Engineer: The target is a secretion system C-terminal sorting domain-containing protein from the FCB group, possibly just one domain of it. The site spans several strands and an adjoining loop.

Target sequence: MPVNYPVIQAYPNPFNPTTVISFELPVSSLVNLAVYDVSGRLISTVVNGWRDAGVHEVTFDGSGLVSGIYIYQLDIGSHSASGKMVLMK

Starting antibody Fv: VH: QVQLQESGPGLVAPSQSLSITCTVSGFSVTVGIVNWVRQPPGKGLEWLGMIIGKEQTFYNSALKSRLSISKDNSKSQVFLKMNSLHTDDTARYYCARMILRSLRYWGQGTTLTVSS VL: DIVLTQSPASLSASVGETVTITCRASGNIDSYLAWYQQKQGKSPQLLVYSTDNLADGVPSRFSGSGSGTQYSLKINSLQPEDFGSYYCQHDDNGLVTFGGGTKLEIK

Structure prediction before any mutation:
């Protein structure tokens, strides 16, 4: 099967203390990319705004966070994607 | 659009050190993941290491003690350094941009010959 | 570390034939496998990523498949420009491994 879009990953995962969250947009879209802890508390809004089609990469720096699971969530209007990433200090 | 270009010394004597520069355009080294790969004449591809984020590095475990990868974000450059060269280090050295766990864009490579 | 074993090491085939190259991993790699083509004197080029996704500009006669530890690259209706070397690659969260390569020669 072809890769569904939006395609999103955090790499490396697990990470210490930085990872790169990347996603590929097949068409230009209004993007919201946010990171939450497991209780649902917003840690960071990493992207908020219009992005052109193509590959986008954003650094997430966990230096000030405790080890644990974090959730990244991408929303481009009609589609959303999410995943978990593990900070291991 | 995305381009990578390696530059290095070409010829070095055994026991000396190597420094190769990868100059990139079409993406930001601040976030983009860059790998180093070498290929000895007539042989296969050997991964050397990568650099990601704020200079987080990963290395081929067999070569780790001799390797150092760093970057200069303002110059869009990534550097490979290798100490204690042997004639077995004679190879073509590539830098490559990784996207989604694969090396999507490659430089032309630069040849290093280690000879007395 | 994951070890990738490619077979065959070399292969002779004629234009128009269909060939299959295999890559076996020493452990489960969760479909994180890529294939590269390298023509003599040139840099490697990505053909397939994540097992079965063709990179941009790669002809549809190339296809990848597999799961777990067994993966294949298939080339339908071989063309003159397809001769060269082929490599599989896995990325184990920052530890990248290449297969030993397969040299595809014209018969």
């Amino acid at each position: 099967m072809p890769v569904n879009y939006p395609v999103i990953q955090a790499y490396p995962n697990p990470f210490n203390p930085t990872t790169v969250i990347s996603f590929e947009l097949p068409v230009s879209s209004l993007v919201n990319l946010a990171v939450y802890d497991v209780s649902g508390r917003l840690i960071s809004t990493v992207v908020n705004g219009w992005r052109d089609a193509g590959v986008h990469e954003v650094t997430f720096d966990g230096s000030g966070l405790v080890s644990g699971i974090y959730i990244y969530q991408l929303d481009i209007g009609s589609h959303s994607a999410s995943g978990k990433m593990v900070l291991m200090k | 659009q995305v381009q990578l270009q390696e530059s290095g010394p070409g010829l070095v004597a055994p026991s000396q050190s190597l420094s190769i520069t990868c100059t990139v355009s079409g993406f930001s080294v601040t976030v983009g993941i860059v790998n180093w790969v070498r290929q000895p004449p007539g042989k296969g591809l050997e991964w050397l290491g990568m650099i990601i984020g704020k200079e987080q590095t990963f290395y081929n475990s067999a070569l780790k003690s001799r390797l150092s990868i760093s970057k200069d974000n303002s110059k869009s450059q990534v550097f490979l350094k290798m100490n204690s060269l042997h004639t077995d280090d004679t190879a073509r050295y590539y830098c490559a941009r990784m996207i989604l766990r694969s090396l999507r864009y490659w430089g032309q490579g630069t040849t290093l010959t280690v000879s007395s | 570390d994951i070890v990738l074993t490619q077979s065959p090491a070399s292969l002779s085939a004629s234009v128009g034939e269909t060939v299959t190259i295999t890559c076996r991993a020493s452990g489960n790699i969760d479909s994180y496998l890529a294939w590269y083509q390298q023509k003599q004197g040139k840099s490697p080029q990505l053909l397939v990523y994540s097992t079965d996704n063709l990179a941009d500009g790669v002809p549809s006669r190339f296809s990848g498949s597999g799961s777990g530890t067994q993966y294949s690259l298939k080339i339908n209706s071989l063309q003159p420009e397809d001769f060269g070397s082929y490599y599989c690659q896995h990325d184990d969260n920052g530890l990248v491994t290449f297969g030993g390569g397969t040299k595809l020669e014209i018969k």

Analyst: All structures and binding outcomes here are computed, not measured. Numbering is sequential along each chain, and binder positions are marked VH or VL. Initially, VH I33, M50, I52, M98 and R101 surround target Y11, which hydrogen-bonds to VL D91 and the backbone of VL G94. VH R97 forms a salt bridge with target E57. Each mutant is compared with its parent, the best design so far.

Engineer: Is VH V31D predicted to bind more poorly than the starting design?

Analyst: No, better, and it becomes the parent. In CDR-H1, valine only rests against target E57. Aspartate keeps that contact, reaches target V58 and hydrogen-bonds to the side chain and backbone of target T59. Those bonds, impossible for valine's side chain, probably explain the gain.

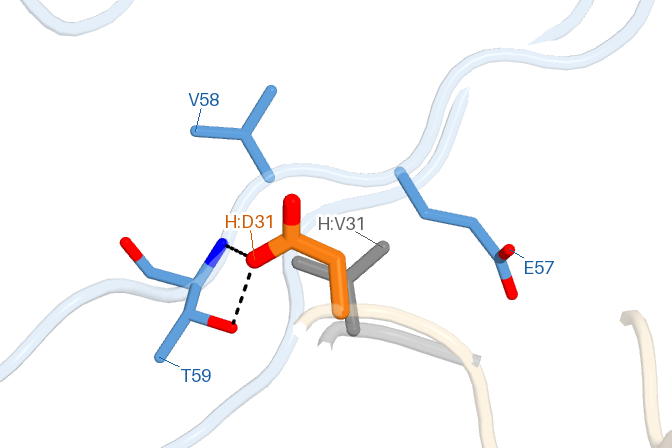
VH V31D by target E57, V58 and T59, with the old side chain gray, the new orange and target residues blue. Only one of the repeated predictions is pictured each time, with dashes for its possible hydrogen bonds; the text counts only contacts that most of the models share.

Engineer: How should VH R101F/VL N53Y rank against the parent in predicted binding?

Analyst: Far below it. In the parent, VH R101 of CDR-H3 lies against target Y11, while VL N53 of CDR-L2 has no stable contact. The mutant cannot be placed reliably on the target, and this pair alone cannot show which mutation is responsible.

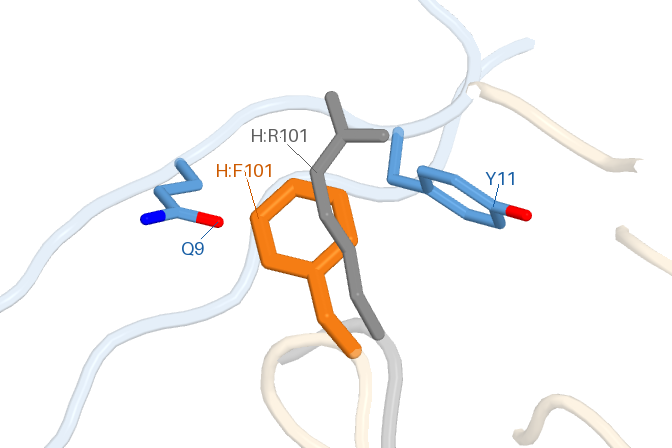
VH R101F from the double mutant, with target Q9 and Y11.

Engineer: Does VH R101F alone push predicted affinity up or down?

Analyst: Sharply down, again without a dependable binding pose, so this mutation suffices for a large loss. Phenylalanine could in principle stack on target Y11, but arginine's charge, hydrogen bonding or flexible reach seems to matter more.

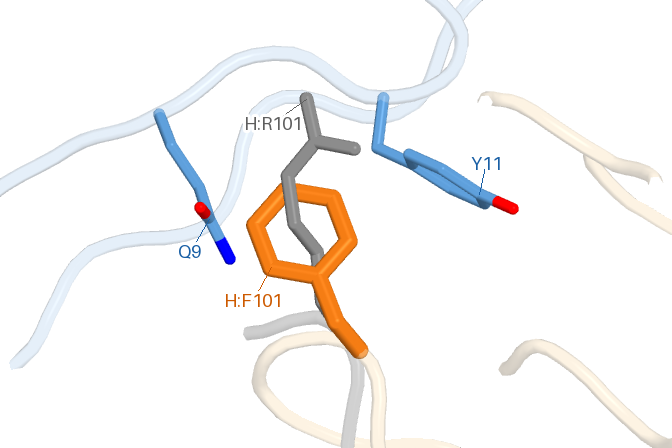
VH R101F with target Q9 and Y11.

Engineer: What does VH M98F do to computed affinity?

Analyst: Nothing meaningful, so the parent stays. Both side chains at this CDR-H3 position press against target Y11, although VH I52 loses touch with target V20 in the mutant. Either a flexible hydrophobic chain or a ring appears adequate.

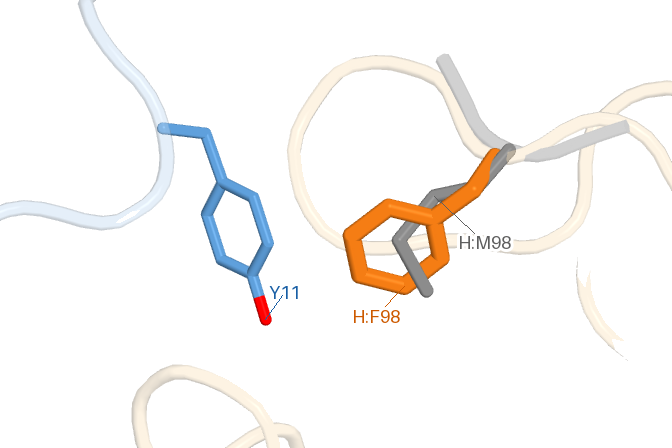
VH M98F beside target Y11.

Engineer: Rate VH I52V/R101Y as a change to predicted binding.

Analyst: Harmful, most likely. In CDR-H2, the shorter valine keeps target Y11 but no longer reaches V20. The tyrosine meets target Q9 as well as Y11, yet lacks arginine's charge. Either loss could be responsible.

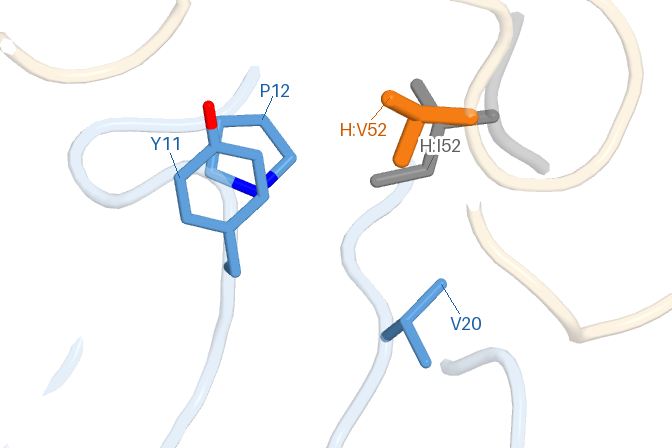
VH I52V with target Y11, P12 and V20.

Engineer: Is VL Y49F expected to be a poorer binder than the parent?

Analyst: No, an equivalent one, and it is not kept. This framework position makes no lasting target contact with either ring, so the hydroxyl seems dispensable.

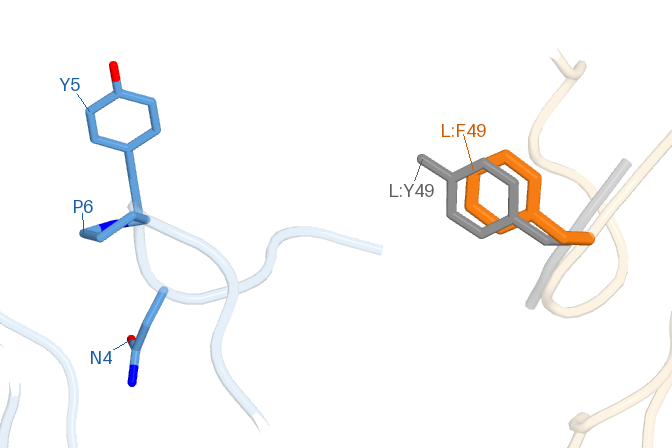
VL Y49F with target N4, Y5 and P6.

Engineer: Where does VL N93T rank in modelled binding?

Analyst: Level with the parent, which stays. Threonine in CDR-L3 still touches target P12 but drops asparagine's hydrogen bond to the target N13 backbone. Elsewhere, VH L100 meets target V7 and VH R104 forms a salt bridge with target E24, perhaps compensating.

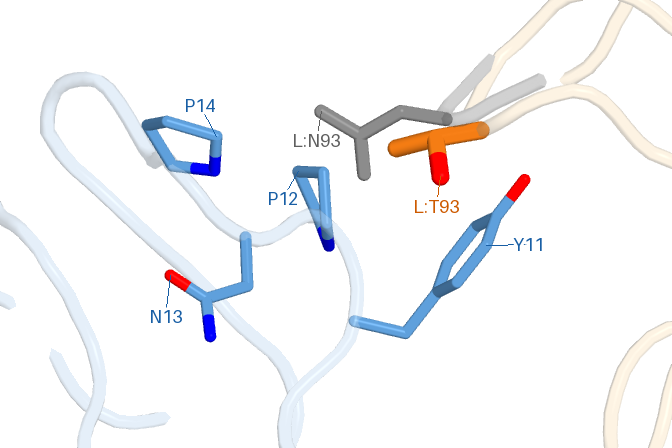
VL N93T with target Y11, P12, N13 and P14.

Engineer: Which way does VH I99D move predicted affinity?

Analyst: Far down. This CDR-H3 isoleucine sits against target V55, and with aspartate no trustworthy pose emerges. Placing a charge against a nonpolar side chain is plausibly costly, since it sheds water without gaining a partner.

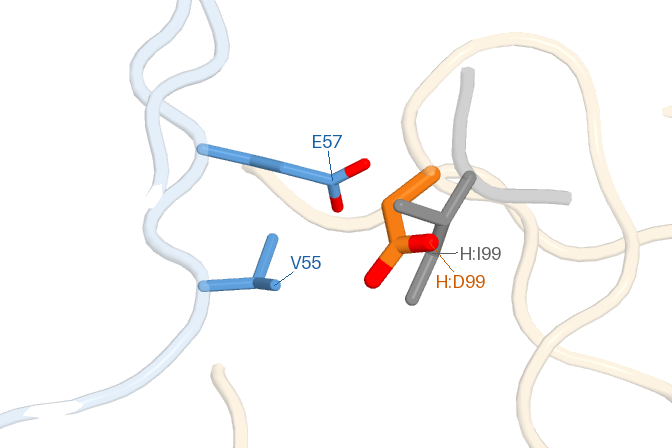
VH I99D with target V55 and E57.

Engineer: What does VL Y49A do to expected affinity?

Analyst: Affinity holds steady, and the parent is unchanged. Neither residue engages the target consistently, so even the ring seems unnecessary. VH I99 also loses its contact with target V55, hinting that the aspartate's penalty there involved more than lost packing.

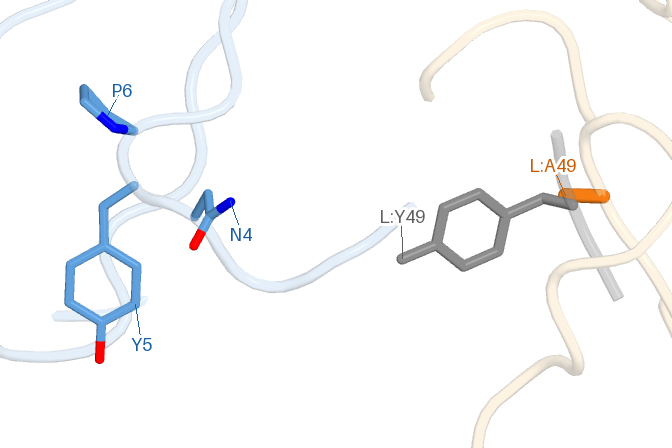
VL Y49A with target N4, Y5 and P6.

Engineer: How do the predictions rate VH L100F?

Analyst: Strongly beneficial, and it becomes the parent. Leucine in CDR-H3 touches only target Q9, whereas phenylalanine spreads over target I8, Q9, S22, F23 and E24. The broad, flat ring probably covers these strands more fully than a branched side chain can.

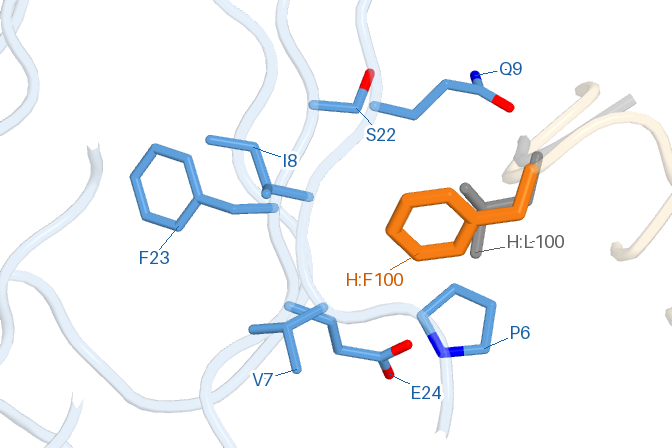
VH L100F with target P6 to Q9 and S22 to E24.

Engineer: Is VL D91Y a poorer predicted binder than this parent?

Analyst: Yes, far poorer. The CDR-L3 aspartate hydrogen-bonds to target Y11, while tyrosine merely leans on it. VH M50 also loses target Y11, and VH D31 loses target E57 and the T59 backbone. New contacts, VH F100 with target V55 and VH R101 with target Q9, do not compensate. The bulky ring may unsettle the pocket around target Y11.

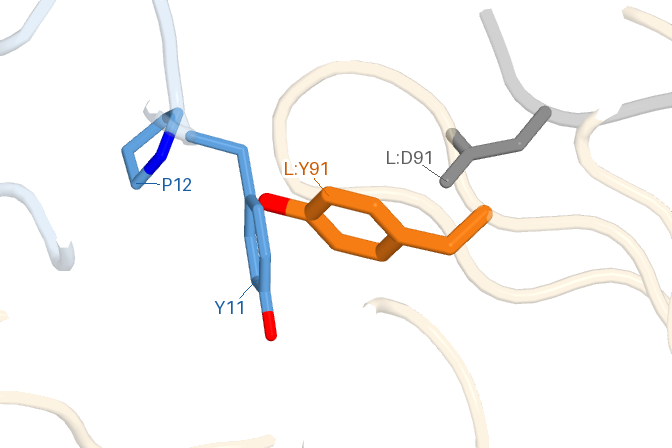
VL D91Y with target Y11 and P12.

Engineer: How should VH G32S/K54R rank in computed binding?

Analyst: Above the parent, so both mutations carry forward. VH position 32 in CDR-H1 only grazes target E57 either way. In CDR-H2, lysine has no regular partner, but arginine lies along target T59 and forms a salt bridge with target D61. Meanwhile, VH D31 loses its bond to the target T59 backbone. The new charge pair is a plausible explanation, though neither mutation is assessed alone.

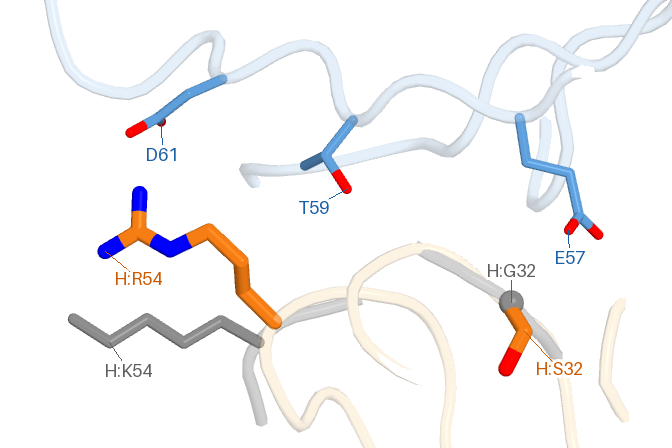
VH G32S/K54R with target E57, T59 and D61.

Engineer: I'd like your view on whether VL D91E sends modelled affinity up or down.

Analyst: Down. Glutamate keeps both the packing and the hydrogen bond with target Y11, so the contacts do not explain it. Since tyrosine also fares worse, the position may need aspartate's short reach.

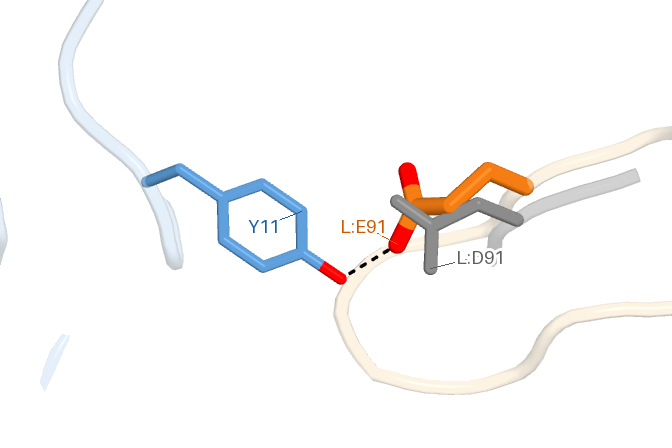
VL D91E beside target Y11.

Engineer: What is VH I33L predicted to do to affinity?

Analyst: Nothing appreciable, so isoleucine stays. Leucine in CDR-H1 keeps target Y11 and adds target V20, while VH M98 slips off target Y11. That looks like an even trade in packing.

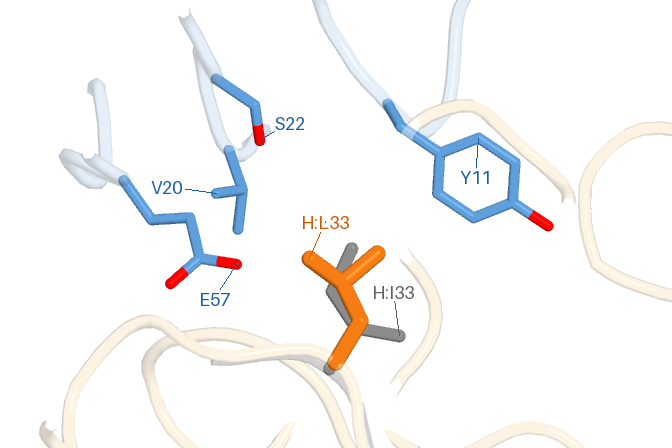
VH I33L with target Y11, V20, S22 and E57.

Engineer: Rate VH R97S/F100Y for expected binding.

Analyst: Very harmful, most likely. Serine in CDR-H3 gives up the salt bridge to target E57. Tyrosine hydrogen-bonds to the backbones of target V7 and E24, but loses phenylalanine's packing against target I8 and S22 to E24. Although VH I33 gains target V20, the salt bridges from VH R54 to target D61 and VH R104 to target E24 disappear. The two mutations' effects cannot be separated.

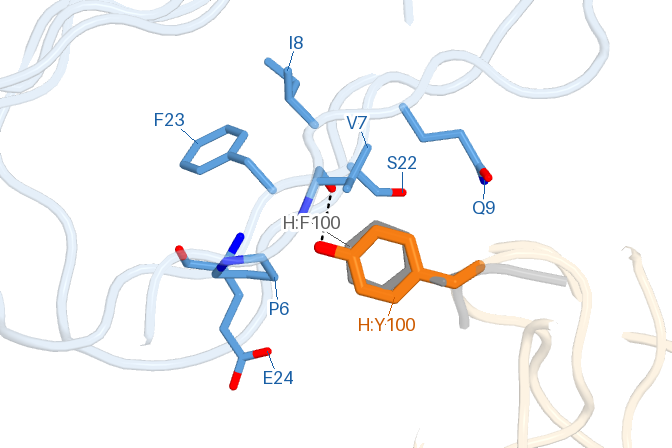
VH F100Y with target P6 to Q9 and S22 to E24.

Engineer: Where do the predictions place VH G53M/R54L against the parent?

Analyst: Far below. In CDR-H2, glycine just brushes target V20 and T59, while methionine settles against target T19 and V20. Leucine touches target T18 in place of arginine's T59 contact and D61 salt bridge. VH D31 loses target V58, VH I52 loses target Y11, and VH Q56 loses its hydrogen bond to the target T18 backbone. Added bulk, lost charge or both may displace the loop.

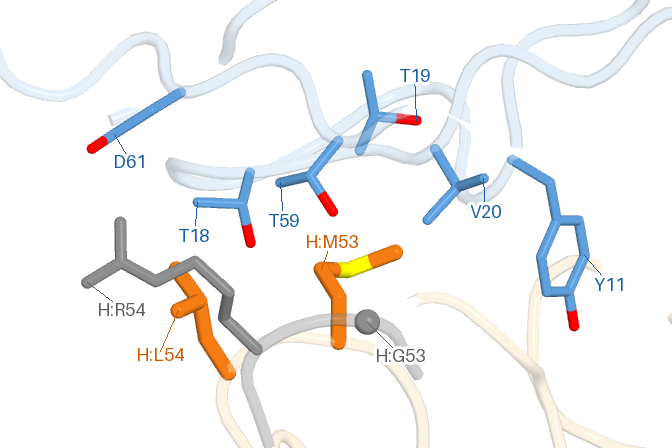
VH G53M/R54L with target Y11, T18, T19, V20, T59 and D61.

Engineer: Which design is best overall?

Analyst: VH V31D/G32S/K54R/L100F, with VL unchanged. It is predicted to bind far better than the start, and its interface is modelled with confidence.

Final sequences: VH: QVQLQESGPGLVAPSQSLSITCTVSGFSVTDSIVNWVRQPPGKGLEWLGMIIGREQTFYNSALKSRLSISKDNSKSQVFLKMNSLHTDDTARYYCARMIFRSLRYWGQGTTLTVSS VL: DIVLTQSPASLSASVGETVTITCRASGNIDSYLAWYQQKQGKSPQLLVYSTDNLADGVPSRFSGSGSGTQYSLKINSLQPEDFGSYYCQHDDNGLVTFGGGTKLEIK

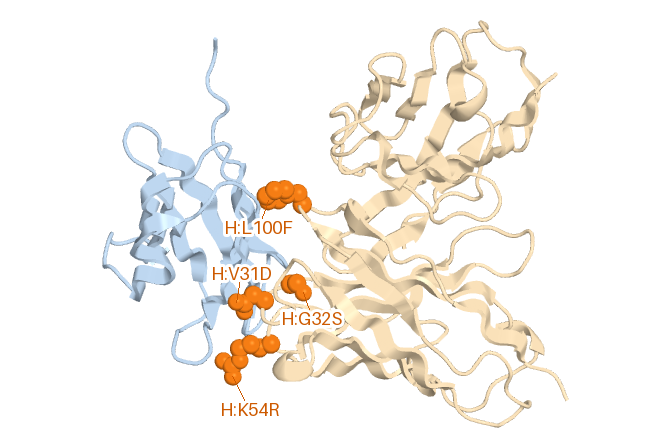
The final complex, target pale blue and binder pale orange, with side chains that differ from the start as orange spheres.

Engineer: What does this target want from a binder?

Analyst: The predictions favor enclosing target Y11 with hydrophobic side chains at VH 33, 50, 52 and 98, arginine at VH 101 and a short, hydrogen-bonding aspartate at VL 91. Along the strands, they favor phenylalanine at VH 100 for broad packing, a nonpolar VH 99 by target V55, and aspartate at VH 31 to bond with target T59. The best model also pairs VH R54, R97 and R104 with target D61, E57 and E24, respectively.

VL 49 tolerates a much smaller side chain, and VH 33, VH 98 and VL 93 accept similar chemistry without predicted gain. The predictions argue against phenylalanine at VH 101, aspartate at VH 99 and larger residues at VL 91. Less certainly, because the evidence comes from paired mutations, they discourage removing the salt-bridging arginines or crowding VH G53.